# Reshaping a minibinder against a DUF3293 protein

The starting design is a 72-residue minibinder that lays two helices against a bacterial DUF3293 domain-containing protein. All structures and binding effects described here come from computation rather than measurement.

Target sequence: MSHPHRHPPAPTPALIAAYRRARYRVAAPAGDVLLRIDAADPGVAALLARAQSPWAVFVTACQPFSHPISAEENAARQTELLAWAIARGLSWLEGEGGPPDADADADTTWPPEPSLLLFIDDPAIADTLMLNFEQNAVVMCDAHGFCTLRWHPYLPF

Starting binder: MRMSEEFAEDFIREAKKSLRRLLRFARASGDEEEARKQLERYIEKMARAFEKLGGNSDEFREAFRRFLEEEE

A model of the two together, with the target as the first chain:
Amino acid sequence: MSHPHRHPPAPTPALIAAYRRARYRVAAPAGDVLLRIDAADPGVAALLARAQSPWAVFVTACQPFSHPISAEENAARQTELLAWAIARGLSWLEGEGGPPDADADADTTWPPEPSLLLFIDDPAIADTLMLNFEQNAVVMCDAHGFCTLRWHPYLPF
Amino acid sequence: MRMSEEFAEDFIREAKKSLRRLLRFARASGDEEEARKQLERYIEKMARAFEKLGGNSDEFREAFRRFLEEEE
């Protein structure tokens, strides 16, 4: 795709808060690992150590810039994301983003989103992902297991 | 749309590199049968991604069937 990248609309405070409170789950063979925003987690550190990778990025291709699209379009975008990662030889684990607890099941406007945890050698790959797949933010994890929200390069944060 | 032969070869080569790295995660459980099932699931997902780009998913699966046998 060689089109100019779209600019994300400015996220509302509610959307920013939703990203901070979201559940970011990685399906690892030894059990699920939850990414903790602005906190370290030994399970996350272990994943990066096993991958021999200095960073990981948790990303979805679903709902570009938080705009809902059809299930078929979301599935196609997620397949493209996986193909993009494979074509670059990146290691990956499956993940899921969603509401912060089981009571959020009553909020049917935010279904769980299939996601990937990608192991990367260059943090700029996270920015490329947000540009190419039109995502407001990703979760960036370092080798100590510390995770942060990294916002789209065109946003002023 | 049909995938070029060059792109198909490159994709399969990069997918093999990725799968070798995924072996470290699959074997972390200590359960060799579960590790094999997990790798088969990853291969299937890669095959579906290959197909969506215009590749032949049966060709992809065959390339990796031998990979699993060689890693035993």

On the binder's first helix, F11 rests on target A83 and I86, while F25 sits among target P29, L47, R50, A51, L93 and F119. On the second, Y42 and M46 meet the target's strand residue W92, K45 pairs with target E94, and K52 and L53 lie along the helix carrying target T79 and A83.

Each mutant makes one substitution in the working design, the best sequence so far, and is compared with it.

## M46I

Binder M46, on the second helix, packs against target I86 and W92. The thing to know about M46I is that it weakens the predicted interaction. Isoleucine reaches the same partners, so methionine's advantage may lie in the fit of its flexible, unbranched chain. M46 stays.

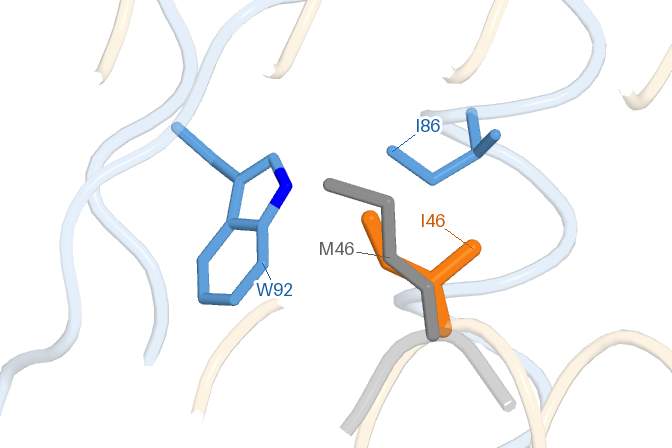
M46I beside target I86 and W92, with the old side chain gray, the new one orange and target residues blue. Throughout, dashed lines are the polar contacts of just the one model drawn; only those that persist from model to model count as bonds in the text.

## E14G

Binder E14, on the first helix, leans on target A87. If E14G is introduced, the predicted verdict is a large improvement. Glycine only grazes target I86, A87 and G89, but binder K17 now reaches target G89, and binder R24 hydrogen-bonds to the backbone of target A51. Removing a bulky, charged side chain probably lets the helix settle closer. E14G joins the working design.

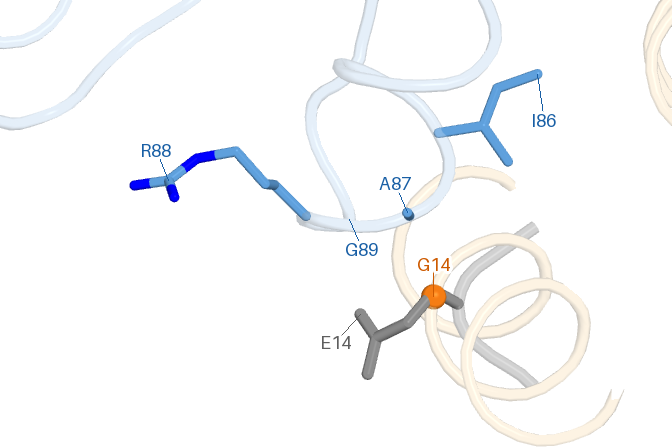
E14G with target I86, A87, R88 and G89.

## A28G

Binder A28, late in the first helix, lightly touches target R50. When it comes to A28G, predicted binding gets worse. Glycine keeps that faint contact, so the cost may come from a less stable helix. The substitution is dropped.

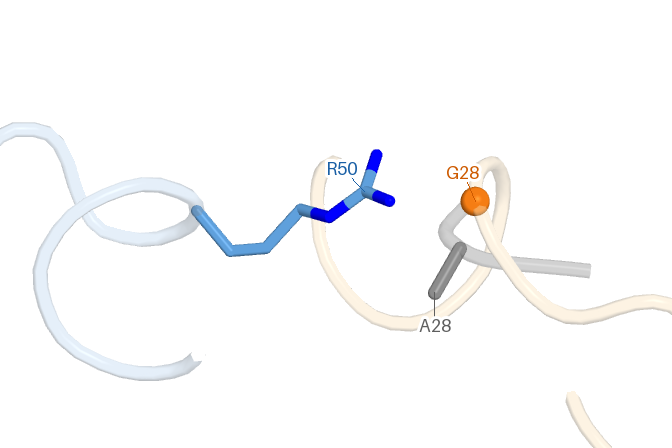
A28G next to target R50.

## A28E

The same alanine, at the edge of target R50, now becomes glutamate. Should A28E be made, recognition of the target is expected to deteriorate sharply. A salt bridge to R50 does form, but binder L22 loses target W92, and binder R24 loses its hold on target R50 and A51. The longer side chain seems to disturb more than its charge repays, and it is not kept.

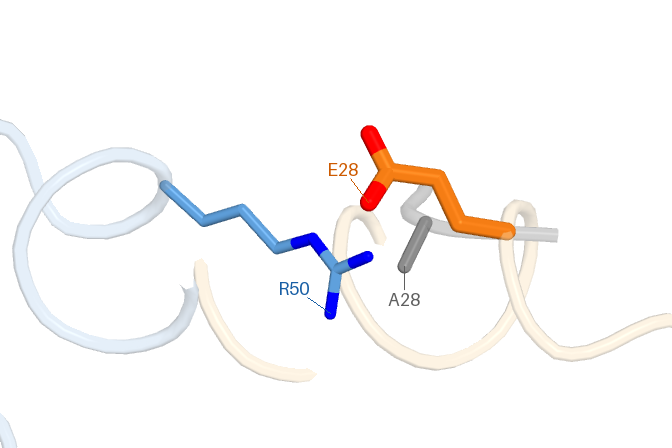
A28E next to target R50.

## L22T

Binder L22, midway along the first helix, covers target S91 and W92. As a result of L22T, predicted affinity is lost. Threonine merely brushes S91 and is probably too short and polar to cover the tryptophan. Leucine remains.

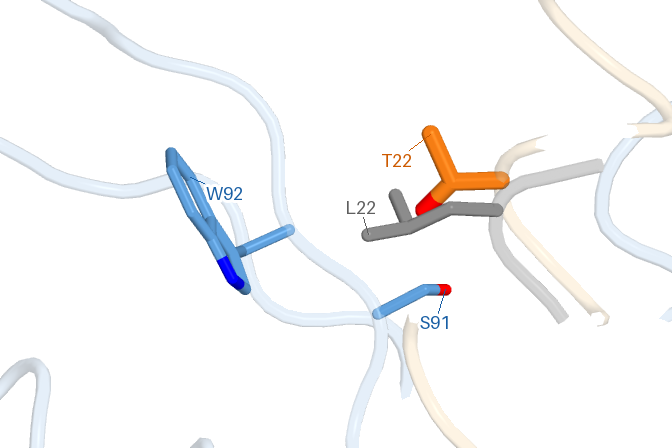
L22T with target S91 and W92.

## L22W

Here the leucine over target S91 and W92 becomes a large aromatic residue. In the model, L22W leaves binding about as it is. Tryptophan only skims target S91, W92 and L93, while binder S18 and Y42 gain hydrogen bonds to target S91 and the W92 backbone, respectively. These may offset the looser packing, but the working design keeps L22.

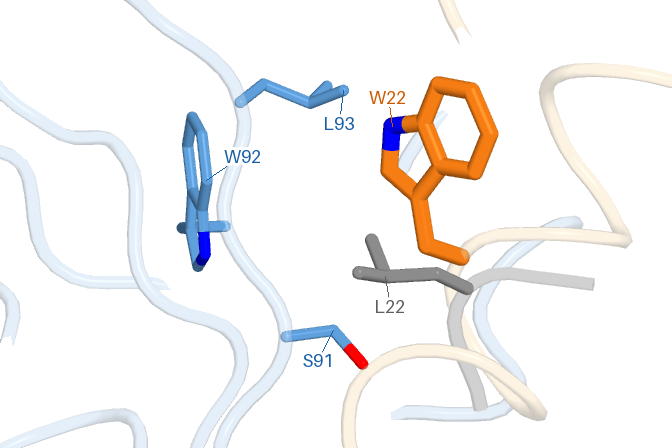
L22W with target S91, W92 and L93.

## A49S

Binder A49, on the second helix, sits just within reach of target T79, L82 and I86. The point to note about A49S is that it weakens the modelled interaction. Serine adds a faint touch on target A83, and binder R24 slips off target R50. A hydroxyl probably suits this largely nonpolar patch poorly, so alanine stays.

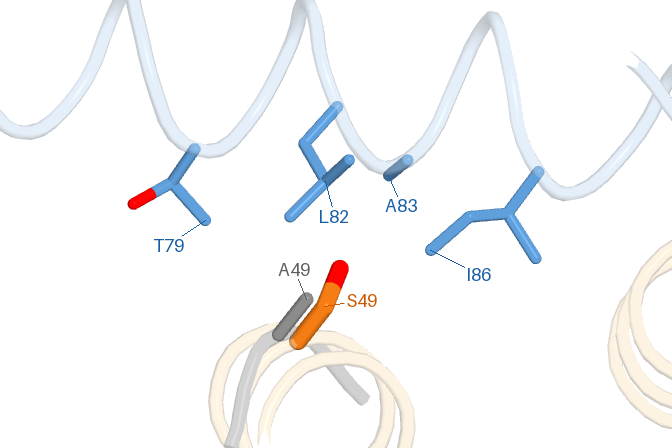
A49S facing target T79, L82, A83 and I86.

## K52Q

Binder K52, further along that helix, rests on target T79. If K52Q is introduced, the computed verdict is essentially no change. Glutamine keeps the packing and adds a hydrogen bond to T79, suggesting that the positive charge is dispensable and that the new bond is worth little. K52 is retained.

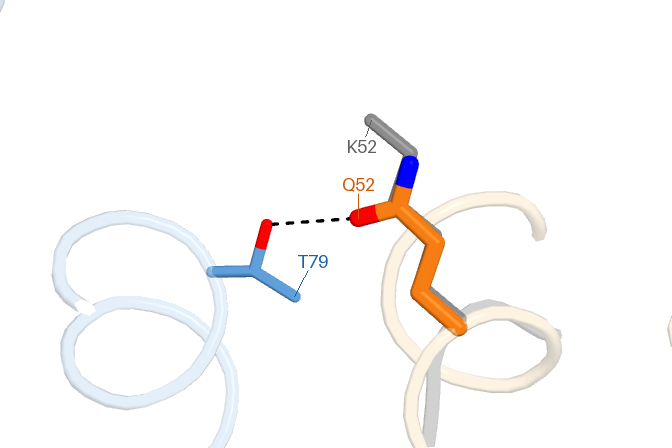
K52Q beside target T79.

## K45A

Binder K45 stretches across target L82 and W92 to form a salt bridge with target E94. Now, with K45A, predicted binding gets much worse. Alanine hardly reaches L82 or W92 and cannot pair with E94. Packing and charge disappear together, so this mutant cannot separate their contributions. Lysine stays.

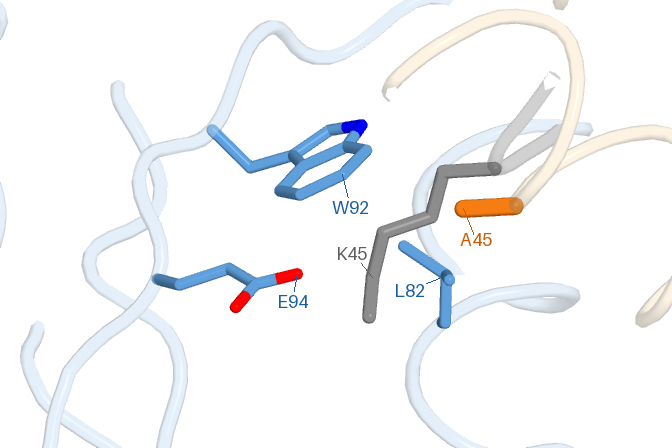
K45A with target L82, W92 and E94.

## Y42N

Binder Y42, on the second helix, lies against target W92. Should Y42N be made, modelled recognition deteriorates. Asparagine still contacts W92, but binder K45 no longer does. The broad tyrosine ring probably covers the tryptophan better and supports the neighboring lysine. Y42 is kept.

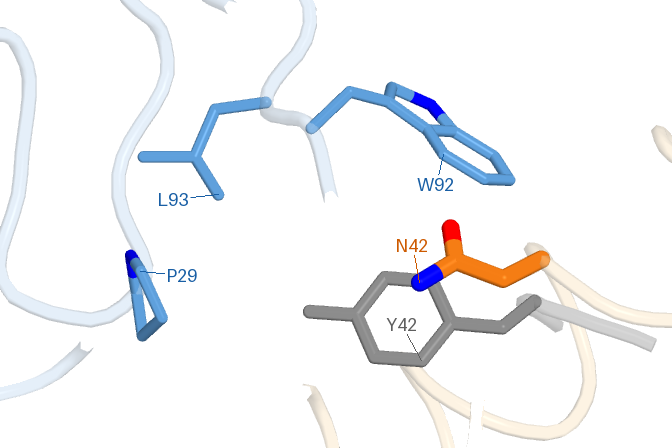
Y42N with target P29, W92 and L93.

## L53V

Binder L53, on the second helix, packs against target A83. L53V comes with a loss of predicted affinity. Valine still meets A83, and binder A49 gains target L82 and A83, so the contacts do not explain the decline. Valine's lower preference for helices may contribute. Leucine stays.

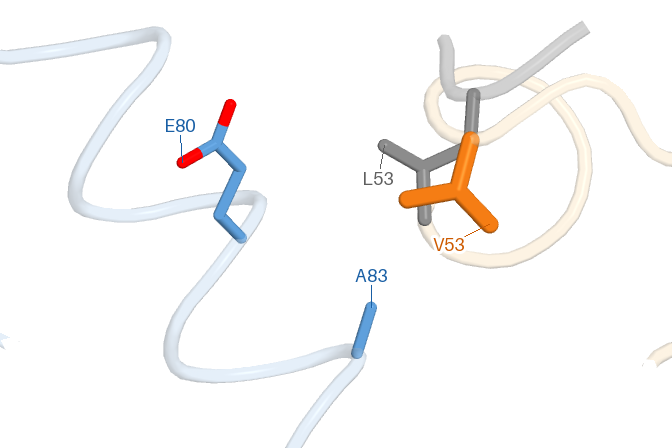
L53V near target E80 and A83.

## K45L

The binder lysine that spans target L82, W92 and E94 now becomes leucine. K45L greatly weakens predicted binding. Leucine packs on W92 and E94, and binder R41 takes over the salt bridge, while the first helix loses contacts with target G89 and A51. Nonpolar bulk and a charge supplied from elsewhere apparently cannot replace K45, which remains.

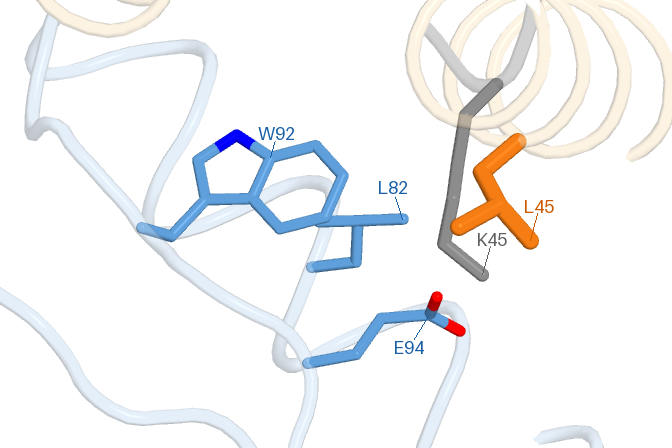
K45L with target L82, W92 and E94.

## M46L

In the working design, binder M46 packs mainly on target I86. The thing to know about M46L is that it severely weakens the predicted interaction. Leucine touches target L82, I86 and W92, yet binder S18 loses target G89, and binder R24 loses target A51 and Q52. As with isoleucine, a branched chain seems to fit poorly, here perhaps shifting the first helix. Methionine is retained.

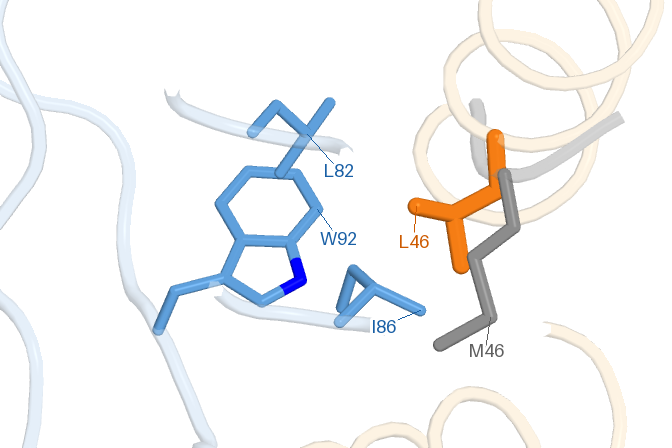
M46L among target L82, I86 and W92.

## S29Y

Binder S29, at the end of the first helix, has no lasting contact with the target. If S29Y is introduced, the predicted verdict is improvement. Tyrosine packs on target P29 and R50, both good partners for a flat ring. This added surface probably outweighs the contacts that binder R24 and L53 give up. S29Y enters the working design.

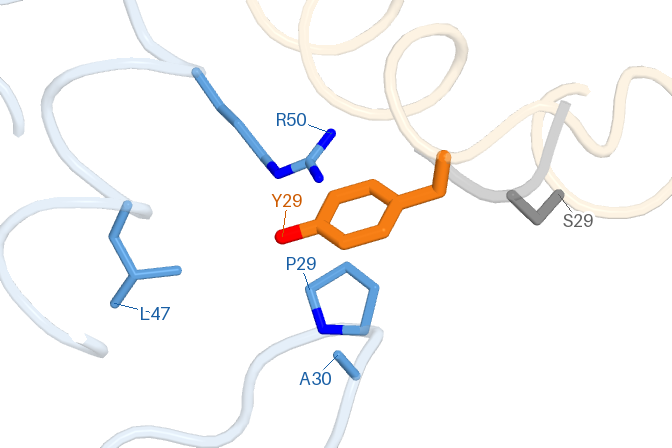
S29Y with target P29, A30, L47 and R50.

## K45L, revisited

With binder Y29 in place, the only firm contact of binder K45 is its salt bridge to target E94. When it comes to K45L in this setting, predicted binding gets far worse. Leucine again packs on target W92 and E94, and binder R41 again pairs with E94. No losses appear elsewhere this time, which points to the lysine's own salt bridge as the valuable feature. K45 stays.

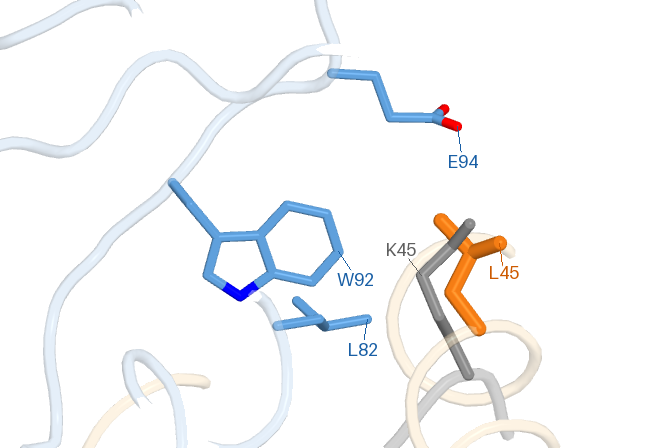
K45L in the Y29-bearing binder, with target L82, W92 and E94.

## L53M

Binder L53 now only grazes target E80 and A83. Should L53M be made, recognition is expected to deteriorate markedly. Methionine packs on A83, and binder R41 gains a salt bridge to target E94, so the contacts leave the decline unexplained. Together with the valine mutant, this suggests that leucine's particular shape matters. L53 is kept.

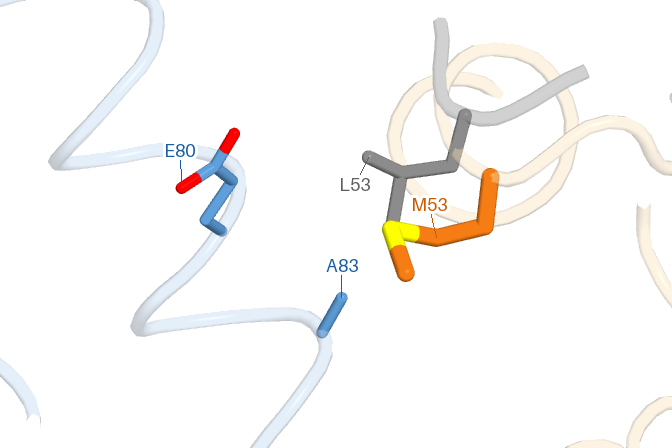
L53M near target E80 and A83.

## F7M

Binder F7, early in the first helix, makes glancing contact with target A83 and A87. As a result of F7M, much predicted affinity is lost. Methionine has no consistent target contact, although binder L53 regains A83. So large an effect from so light a contact suggests that the ring also supports the binder's own fold. Phenylalanine remains.

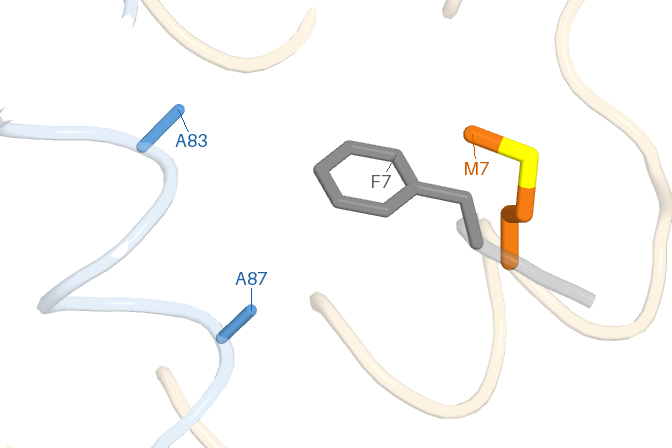
F7M with target A83 and A87.

## A28S

Binder A28 now packs on target R50 and hydrogen-bonds to it through its own backbone. In the model, A28S strengthens binding. Serine preserves both contacts and adds a side-chain hydrogen bond to R50. It probably offers the arginine a polar partner without the disruptive length of glutamate. A28S is carried forward.

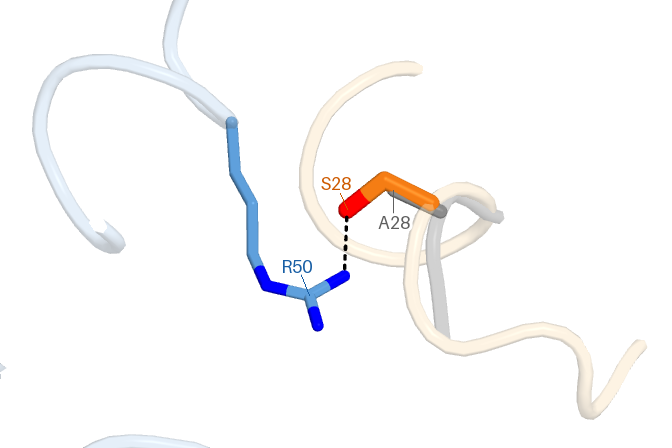
A28S next to target R50.

## F25W

Binder F25, on the first helix, nestles among target P29, L47, R50, A51 and L93. The point to note about F25W is that it weakens the predicted interaction. Tryptophan reaches target F119 but gives up P29 and A51, while binder R21, R24 and S28 each lose a contact. The larger ring seems to overfill the pocket, and F25 stays.

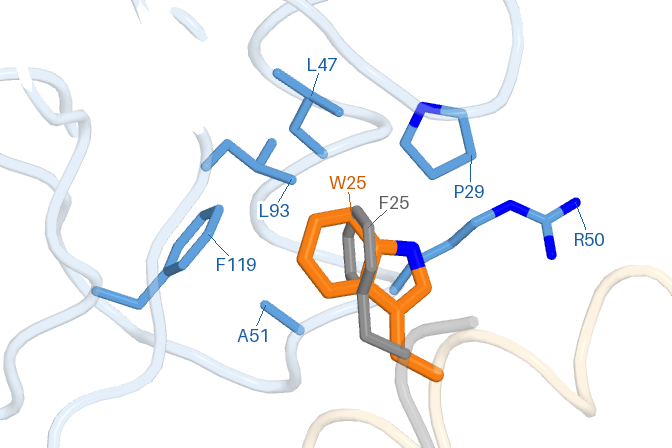
F25W among target P29, L47, R50, A51, L93 and F119.

## The resulting design

The best design combines E14G, A28S and S29Y. Its interface is modelled with confidence, and it is predicted to bind far better than the starting design.

Final binder: MRMSEEFAEDFIRGAKKSLRRLLRFARSYGDEEEARKQLERYIEKMARAFEKLGGNSDEFREAFRRFLEEEE

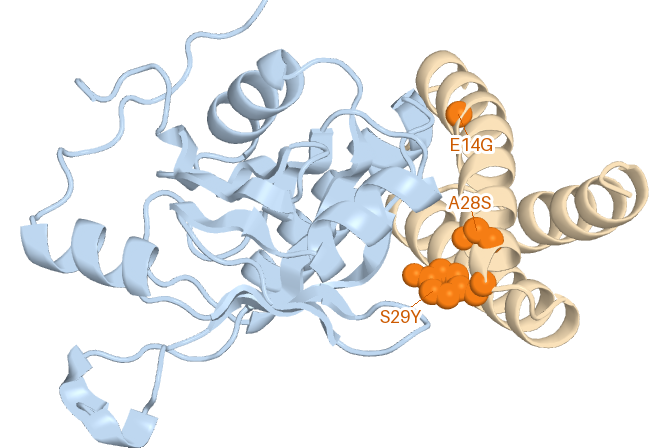
The final complex, with the target pale blue, the binder pale orange and the side chains that differ from the start as orange spheres.

## What this target wants

The predictions favor a nonpolar center with well-fitted side chains. Binder F25 fills the pocket around target L47 and L93, while binder L22, Y42 and flexible M46 cover target W92. Along the target helix carrying A83 and I86, the binder is best left with F7, F11, A49 and L53, although F11 was never varied.

Around that center, the predictions favor lysine at binder position 45 to pair with target E94, and glycine at 14 beside target A87. Near target R50, they favor a small hydrogen-bonding serine at 28 and a tyrosine ring at 29. Position 52 tolerates glutamine, and 22 tolerates tryptophan.

They disfavor removing the charge at 45, branching at 46, a larger ring at 25, glycine or glutamate at 28, small polar residues at 22, 42 or 49, and the replacements tried at 7 and 53. A new contact, even a salt bridge, can still come with weaker predicted binding, especially when neighboring residues lose their hold.